# Tuning a nanobody against a PemK/MazF family toxin

An arginine on a target loop, able to offer a positive charge, hydrogen bonds and a long flank for packing, meets several loops of a designed nanobody. The target is a type II toxin-antitoxin system PemK/MazF family toxin from Planctomycetia. All structures and binding changes here are computed predictions, not measurements.

Target sequence: MKLQRGDVVFLRFPFSDGTGSKVRPAVVVQSDRDNQRLESTIVVSITGNTRLVGKEPGHILVDVNTPEGKAAGLRFTSAVNTHGLFTLHTKLIEEHVGQLSPRLMAAVDATSKSGFVSEKTGK

Starting nanobody: QVQLQESGGGLVQAGDSLRLSCTTSGSISNFNNMGWFRQAPGEEREFGASISYLGYTSYADSVKGRFTISRDNAKNTVYLQMNSLKAEDTAVYYCAAEDEDSDGPDYGMDYWGQGTQVTVSS

Modelled complex:
Amino acid sequence: MKLQRGDVVFLRFPFSDGTGSKVRPAVVVQSDRDNQRLESTIVVSITGNTRLVGKEPGHILVDVNTPEGKAAGLRFTSAVNTHGLFTLHTKLIEEHVGQLSPRLMAAVDATSKSGFVSEKTGK
Amino acid sequence: QVQLQESGGGLVQAGDSLRLSCTTSGSISNFNNMGWFRQAPGEEREFGASISYLGYTSYADSVKGRFTISRDNAKNTVYLQMNSLKAEDTAVYYCAAEDEDSDGPDYGMDYWGQGTQVTVSS
């Protein structure tokens, strides 16, 4: 699968109680160079919970009423949660639905640096 | 357990208006998103409109400009005002809600109502 940094993707996760699964959106934050050479990628989660936007660092609004937010491919106005960062095998990505703008990606990067030391695994 | 109940459906003429209501058994503030979906006979259920916790709205292109979603938090109710109705708006309309604890937008909302029939005669 060809992935680019800023791609908005859907992942399937089991329910915590084991009764099924949910599709969850995420943003690819791994570099394009690493996406081209590795079978794993790094993502941050997207949540429909917008309550913390403007209140907590690391919650960045994706407003689907804007051209920028429409390009993300999300149906509902959502938030990128930069604290929900994880590594996964690219085979687990079910769908590519859009892309975050450079402006939104810059906000993701800025918030990650202010809140955490982000570490890429030796890939 | 969260219960959603739709009301306000019925038979109307093309060009008419109709307002649907969806009442929740719990506080509406417990949902990240609420919305309306519809399903015509023989078709897949499709997205119509949604409203987020902060009040951001979204609409399918087929209804944009004609339908308006709104809410009254004190009444735990979400409304769909449908204006300039067309025969192709004939469907069962479902209210749906995304739970506060959901980790992201999910095309299959966590809770669904039983649906209310809207029939638009030409």

Numbering runs sequentially along each chain rather than following an antibody scheme. The arginine is target R51, and the nanobody also starts out touching target R24, R75 and F76, among others. Each variant mutates the template, meaning the best nanobody so far, and is compared with it.

## 1. Position 50

Is the nanobody a worse binder after S to N at position 50? No, it is predicted to bind better. Both side chains at this CDR2 position pack against target F76. The larger amide may fill the space beside the ring more fully, though no new contact confirms this. N50 joins the template.

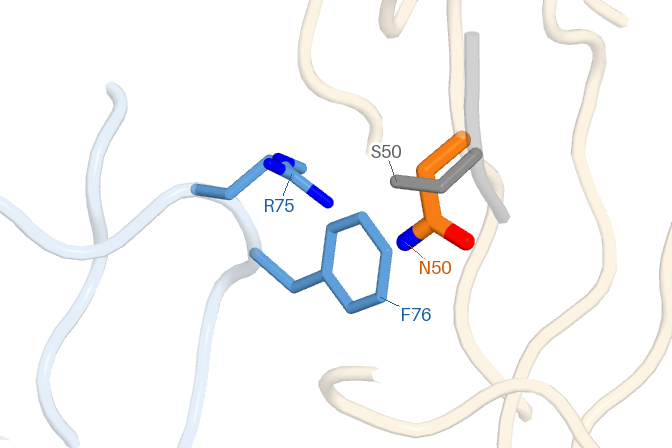
S to N at position 50 near target R75 and F76, with the old side chain gray, the new one orange and target residues blue. Here and below, any dashes link polar atoms that lie close in one sampled model; some don't hold up in repeat predictions, and the text doesn't count them.

## 2. Position 32

Does N to T at position 32 make a tighter or a looser binder? Far looser, by prediction. In CDR1, N32 packs on target N49 and hydrogen-bonds to target R51, whereas T32 keeps only the packing. Binder F31 also loses its backbone bond to R51, and binder D103 its salt bridge with target R24. The short, branched threonine probably cannot reach as the amide does.

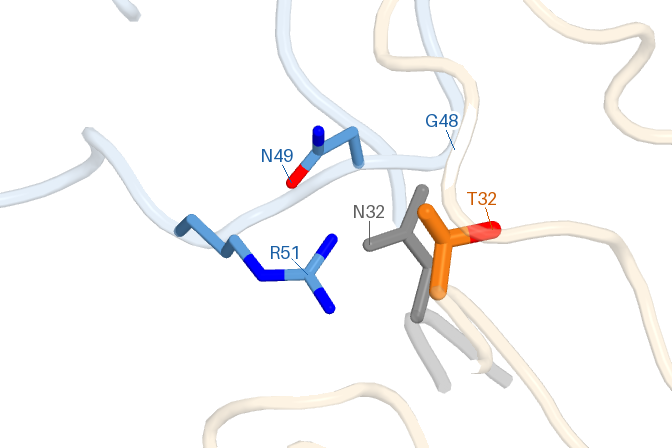
N to T at position 32, with target G48, N49 and R51.

## 3. Position 32

Does N to D at position 32 improve complementarity with the target? No, predicted binding worsens greatly. D32 still packs on target N49 and turns the hydrogen bond with target R51 into a salt bridge, but binder D103 again loses its bridge to target R24. Since aspartate has nearly the same shape, the neutral amide itself seems to matter, perhaps because it can also donate hydrogen bonds.

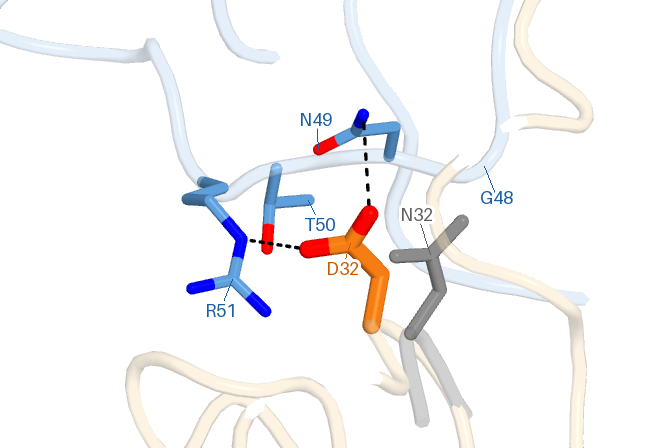
N to D at position 32, with target G48, N49, T50 and R51.

## 4. Positions 58, 100 and 103

Suppose someone swaps in S to Y at position 58, E to H at position 100 and D to Q at position 103. Is that an upgrade? No, it is a large predicted downgrade, with no reliable placement on the target. In the template, S58 of CDR2 hydrogen-bonds to the backbone of target R75, while E100 and D103 of CDR3 form salt bridges with target R51 and R24. Added bulk and lost charges could both contribute.

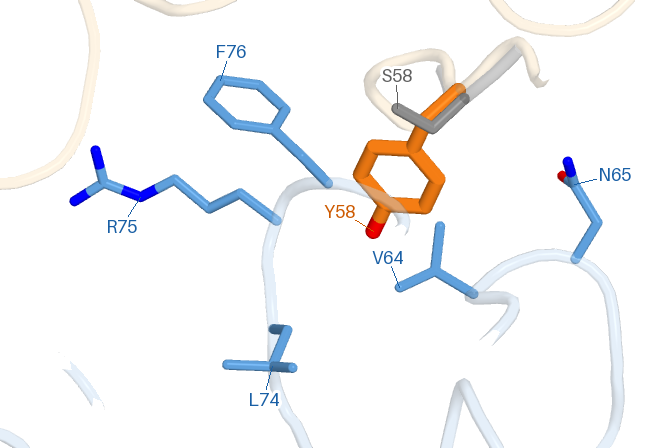
S to Y at position 58, with target V64, N65, L74, R75 and F76.

## 5. Position 58

Would a variant with S to F at position 58 be preferred over the template? No, the template is expected to bind far better, and the variant has no convincing docked arrangement. Phenylalanine lacks the hydroxyl that bonds to the backbone of target R75, and its ring probably crowds the spot. An aromatic residue here might be enough to explain the previous result too.

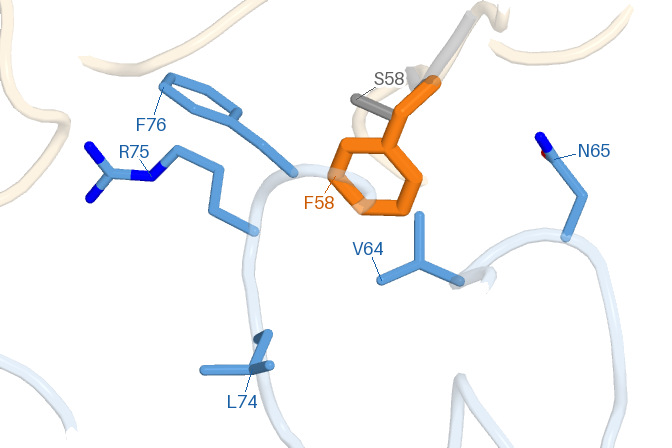
S to F at position 58, laid onto the earlier design's pose, with target N65, L74, R75 and F76.

## 6. Position 31

Does F to Y at position 31 leave the nanobody a worse binder? No, predicted binding is about the same. This CDR1 residue hydrogen-bonds to target R51 through its backbone in both versions, so the extra hydroxyl appears to have little to do. The template keeps F31.

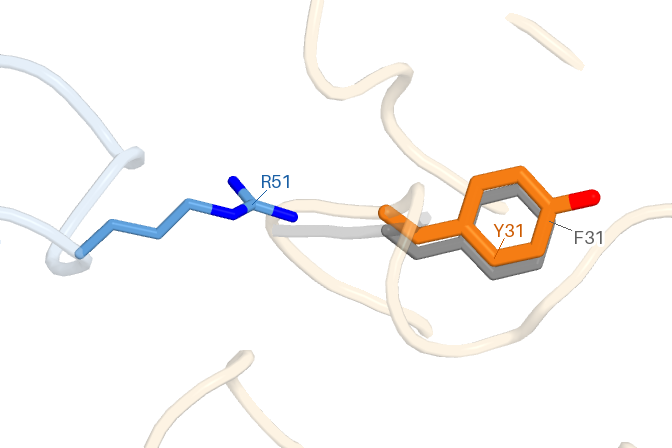
F to Y at position 31, with target R51.

## 7. Positions 29, 52 and 53

With S to T at position 29, S to T at position 52 and Y to D at position 53, is binding tighter or looser? Much looser, as modelled. In CDR2, T52 gains a hydrogen bond to target T50, and D53 adds a salt bridge to the packing that Y53 had on target R51. In CDR1, however, positions 29 and 31 lose their backbone bonds to R51, and N33 loses its bond to the backbone of target G48. These losses may outweigh the gains, but no single mutation can be blamed.

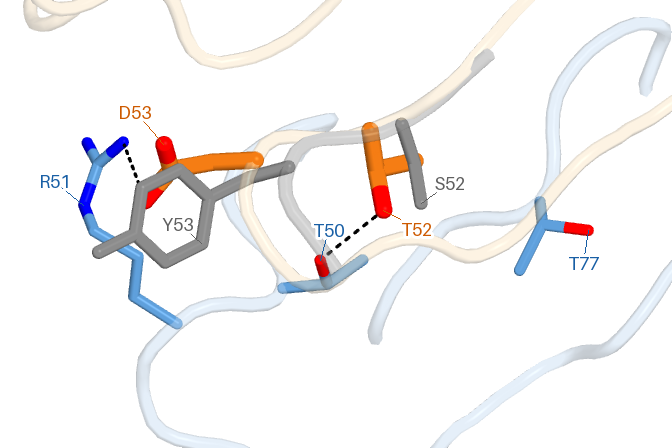
Y to D at position 53 and S to T at position 52, with target T50, R51 and T77.

## 8. Positions 56, 100 and 107

Do Y to D at position 56, E to D at position 100 and Y to L at position 107 improve the fit? No, computed binding is far worse, and the complex has no trustworthy geometry. The template's Y56, in CDR2, lies against target L61, D63 and T77. Its Y107, in CDR3, packs on target P25, R75 and F76 and hydrogen-bonds to target S78. Removing both rings plausibly costs much contact surface, although shortening the acid that pairs with target R51 may also matter.

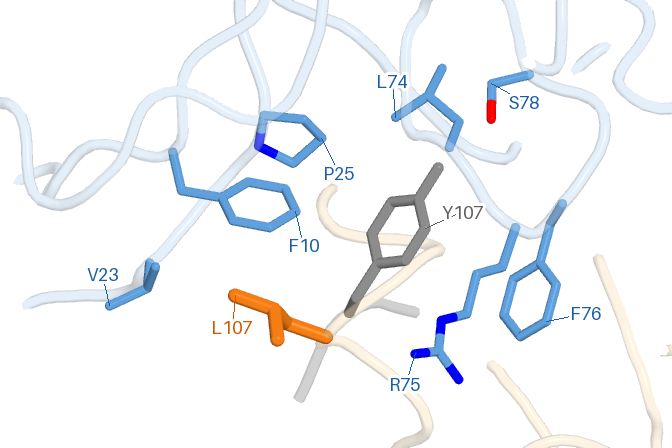
Y to L at position 107, with target F10, P25, R75, F76 and S78.

## 9. Position 30

Would swapping in N to Y at position 30 be an upgrade? No, the prediction is more of a wash. N30 in CDR1 only grazes target R51, and Y30 hydrogen-bonds to it through the backbone, a contact that makes no use of the ring. N30 stays.

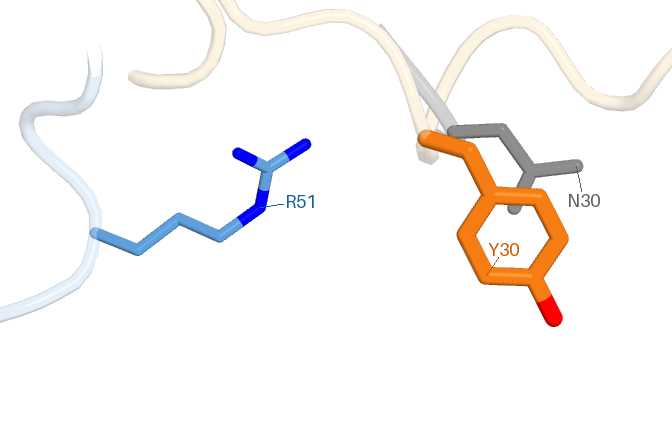
N to Y at position 30, with target R51.

## 10. Position 53

Is a variant with Y to P at position 53 preferable for engaging the target? No, the template is predicted to bind better. Proline still packs on target R51, and new hydrogen bonds appear with target K22, I46 and T50, but binder N33 loses its bond to the backbone of target G48. Proline may constrain CDR2 awkwardly, though the contacts alone do not explain the decline.

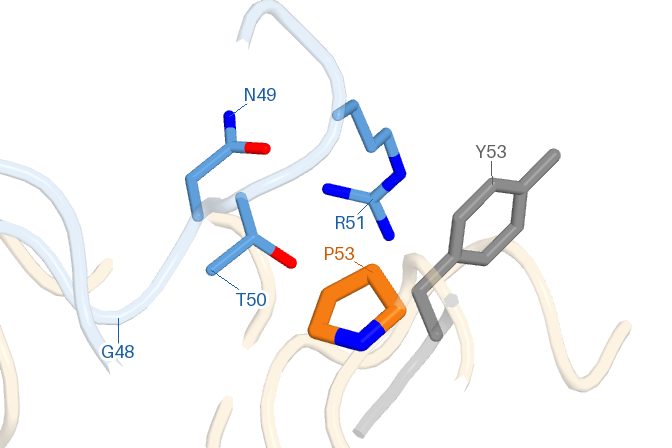
Y to P at position 53, with target G48, N49, T50 and R51.

## 11. Position 54

Is the nanobody a worse binder after L to T at position 54? No, modelled binding improves. L54 in CDR2 only packs on target T50, while T54 also hydrogen-bonds to it and packs on target R51. Nearby, binder Y56 trades contact with target D63 for T50. A small hydroxyl side chain seems to suit this polar loop better than a hydrocarbon. T54 enters the template.

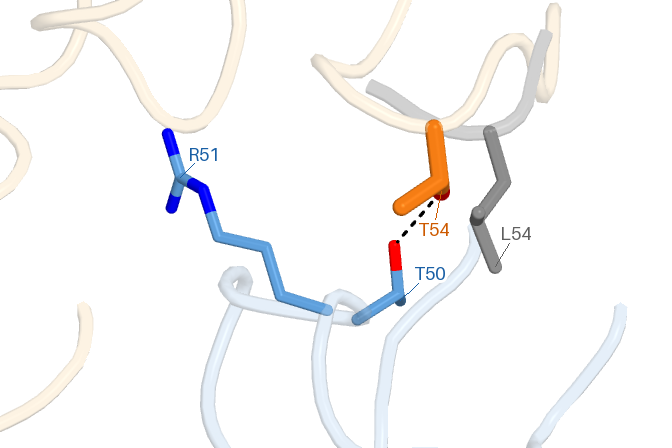
L to T at position 54, with target T50 and R51.

## 12. Position 106

Does D to Y at position 106 give a tighter or a looser binder? Neither, as predicted affinity roughly matches the template's. D106 in CDR3 has no consistent partner, and Y106 rests against target K22. Touching a flexible lysine apparently adds little, and D106 is retained.

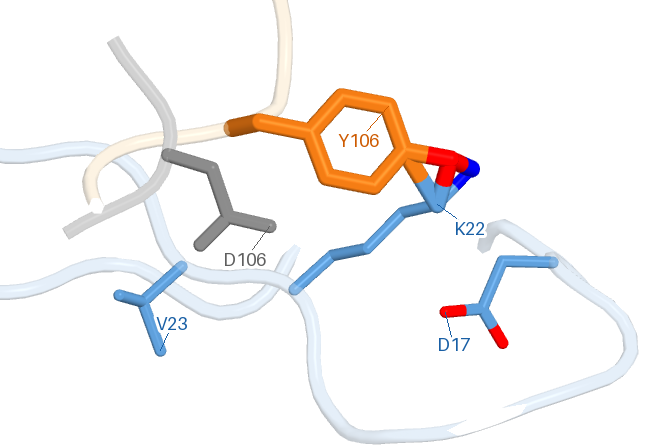
D to Y at position 106, with target D17, K22 and V23.

## 13. Position 56

Does Y to I at position 56 improve complementarity? No, predicted binding falls sharply. Y56 spans target T50, L61 and T77, but I56 reaches only T77. Binder T54 also loses its hydrogen bond to T50 and its packing on target R51. The broad ring probably both covers this patch and steadies CDR2, which would also fit the poor result of the variant carrying D56.

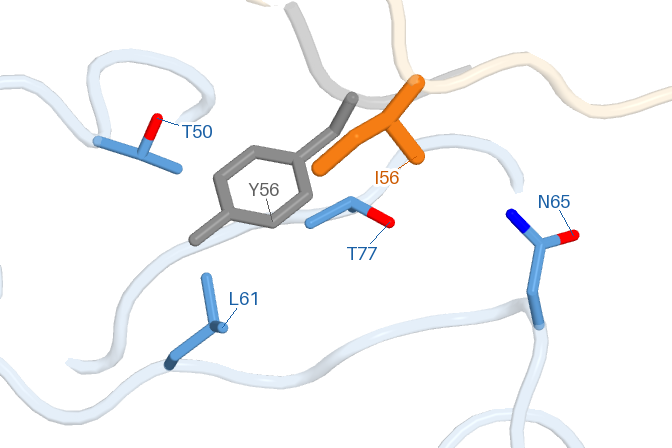
Y to I at position 56, with target T50, L61, N65 and T77.

## 14. Positions 29, 103 and 104

Suppose the nanobody takes S to K at position 29, D to S at position 103 and G to Q at position 104. Is that an upgrade? No, it is a predicted downgrade. K29 loses the backbone bond to target R51, although binder N30 picks one up. In CDR3, S103 merely brushes target R24, where D103 makes a backbone hydrogen bond, and Q104 shifts a faint contact from R24 to target V23. Binder N33 also lets go of target G48. The shift toward positive charge may suit this basic site poorly, but the three effects cannot be separated.

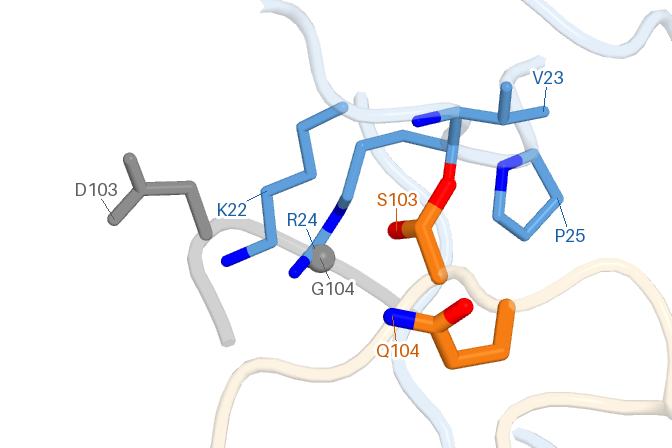
D to S at position 103 and G to Q at position 104, with the old binder laid onto the new pose beside target K22, V23, R24 and P25.

## 15. Position 53

Would Y to R at position 53 be preferred over the template? No, the template has the better predicted binding. R53 still packs on target R51 but brings two positive charges together, and binder S29, F31 and N32 all lose their hydrogen bonds to R51. Repulsion probably disturbs the way CDR1 holds the arginine.

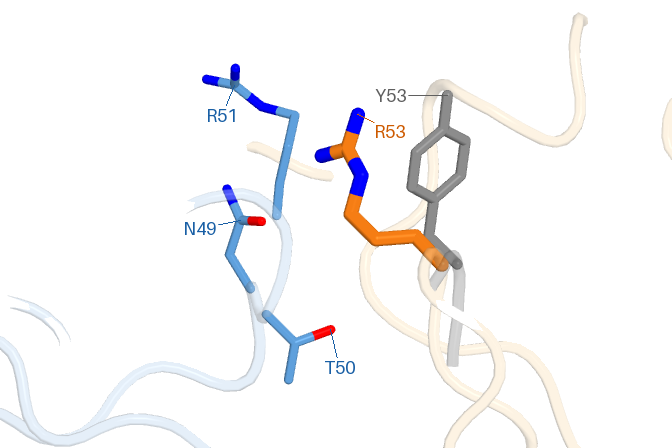
Y to R at position 53, with target N49, T50 and R51.

## 16. Position 98

Does E to K at position 98 make the nanobody a worse binder? Yes, it is expected to bind worse. E98 in CDR3 only skims target G48, and K98 has no lasting contact. So small a change in contacts explains little, but reversing the charge near a basic surface may be unfavorable.

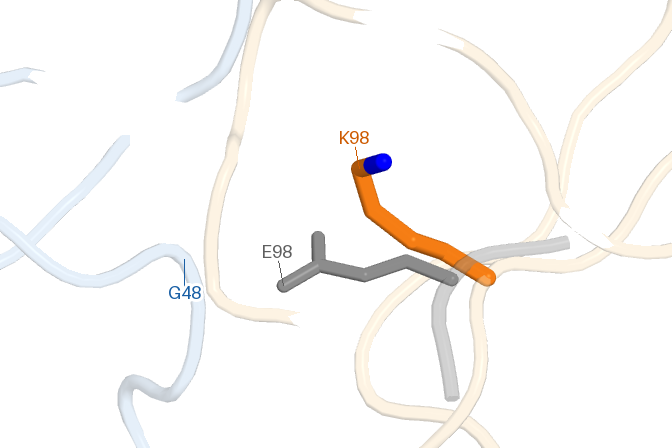
E to K at position 98, with target G48.

## 17. Position 58

Is the variant with S to E at position 58 a tighter or a looser binder? Far looser, according to the prediction. The nanobody docks differently, with E58 packing on target G20 and S21 and hydrogen-bonding to S21 instead of the backbone of target R75. As with the aromatic replacements, the likely problem is a side chain too large for the serine's place.

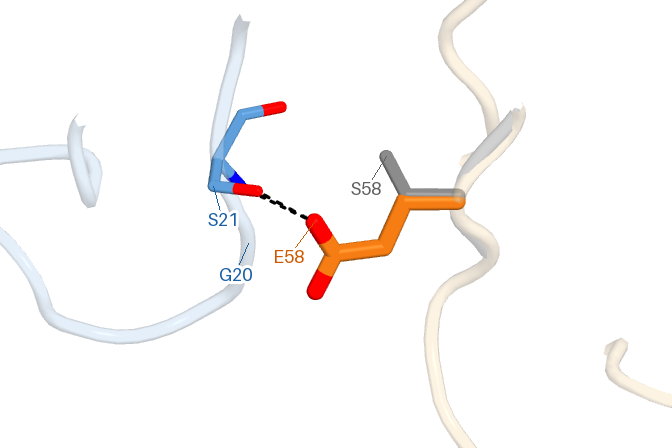
S to E at position 58, with the old binder laid onto the new pose beside target G20 and S21.

## 18. Positions 53, 105 and 108

Do Y to E at position 53, P to G at position 105 and G to S at position 108 improve complementarity? Yes, predicted binding improves. E53 keeps the packing on target R51 and adds a salt bridge, while binder E100 stops packing there. In CDR3, G105 gives up proline's contact with target P25 and lightly touches target G48, and S108 gains packing on target K22. The charge pair is an appealing explanation, but it is not tested alone, and D53 makes one in a much poorer variant. All three mutations are carried forward.

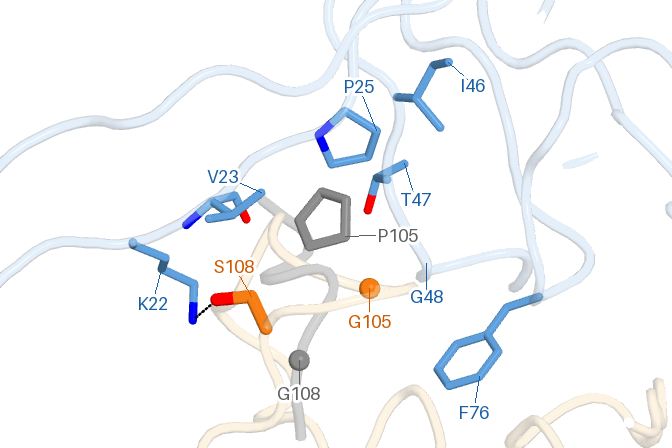
P to G at position 105 and G to S at position 108, with target K22, P25, G48 and F76.

## The resulting design

The best design combines N50, E53, T54, G105 and S108. It is predicted to bind far better than the starting nanobody, with moderate confidence in the modelled interface.

Final nanobody: QVQLQESGGGLVQAGDSLRLSCTTSGSISNFNNMGWFRQAPGEEREFGANISETGYTSYADSVKGRFTISRDNAKNTVYLQMNSLKAEDTAVYYCAAEDEDSDGGDYSMDYWGQGTQVTVSS

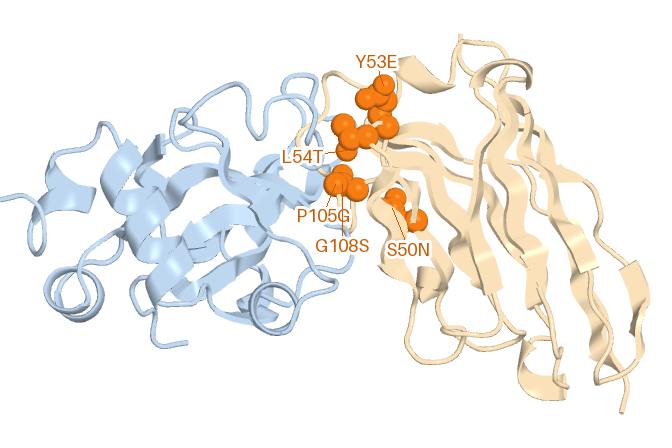
The whole final complex, with the target pale blue, the binder pale orange and side chains that differ from the start as orange spheres.

## What this target wants from a binder

The predictions favor surrounding target R51 with hydrogen bonds from the CDR1 backbone and a neutral amide at binder position 32. Glutamate at position 53 suits the arginine, at least alongside G105 and S108. In the rest of CDR2, they favor asparagine at 50 against target F76, threonine at 54 for target T50, a broad aromatic ring at 56 across target T50, L61 and T77, and a small serine at 58 for the backbone of target R75.

In the best design, CDR3 pairs D103 and D110 with target R24 and K22 and lays Y107 against target F10 and R75, though none of these is tested alone. Tyrosine at binder position 30, 31 or 106 makes little predicted difference.

The predictions argue against bulk at binder position 58, losing the ring at 56, proline at 53, and positive charge at 53 or 98. They also argue against adding acids indiscriminately, since a salt bridge to target R51 from position 32 does not make up for replacing the asparagine.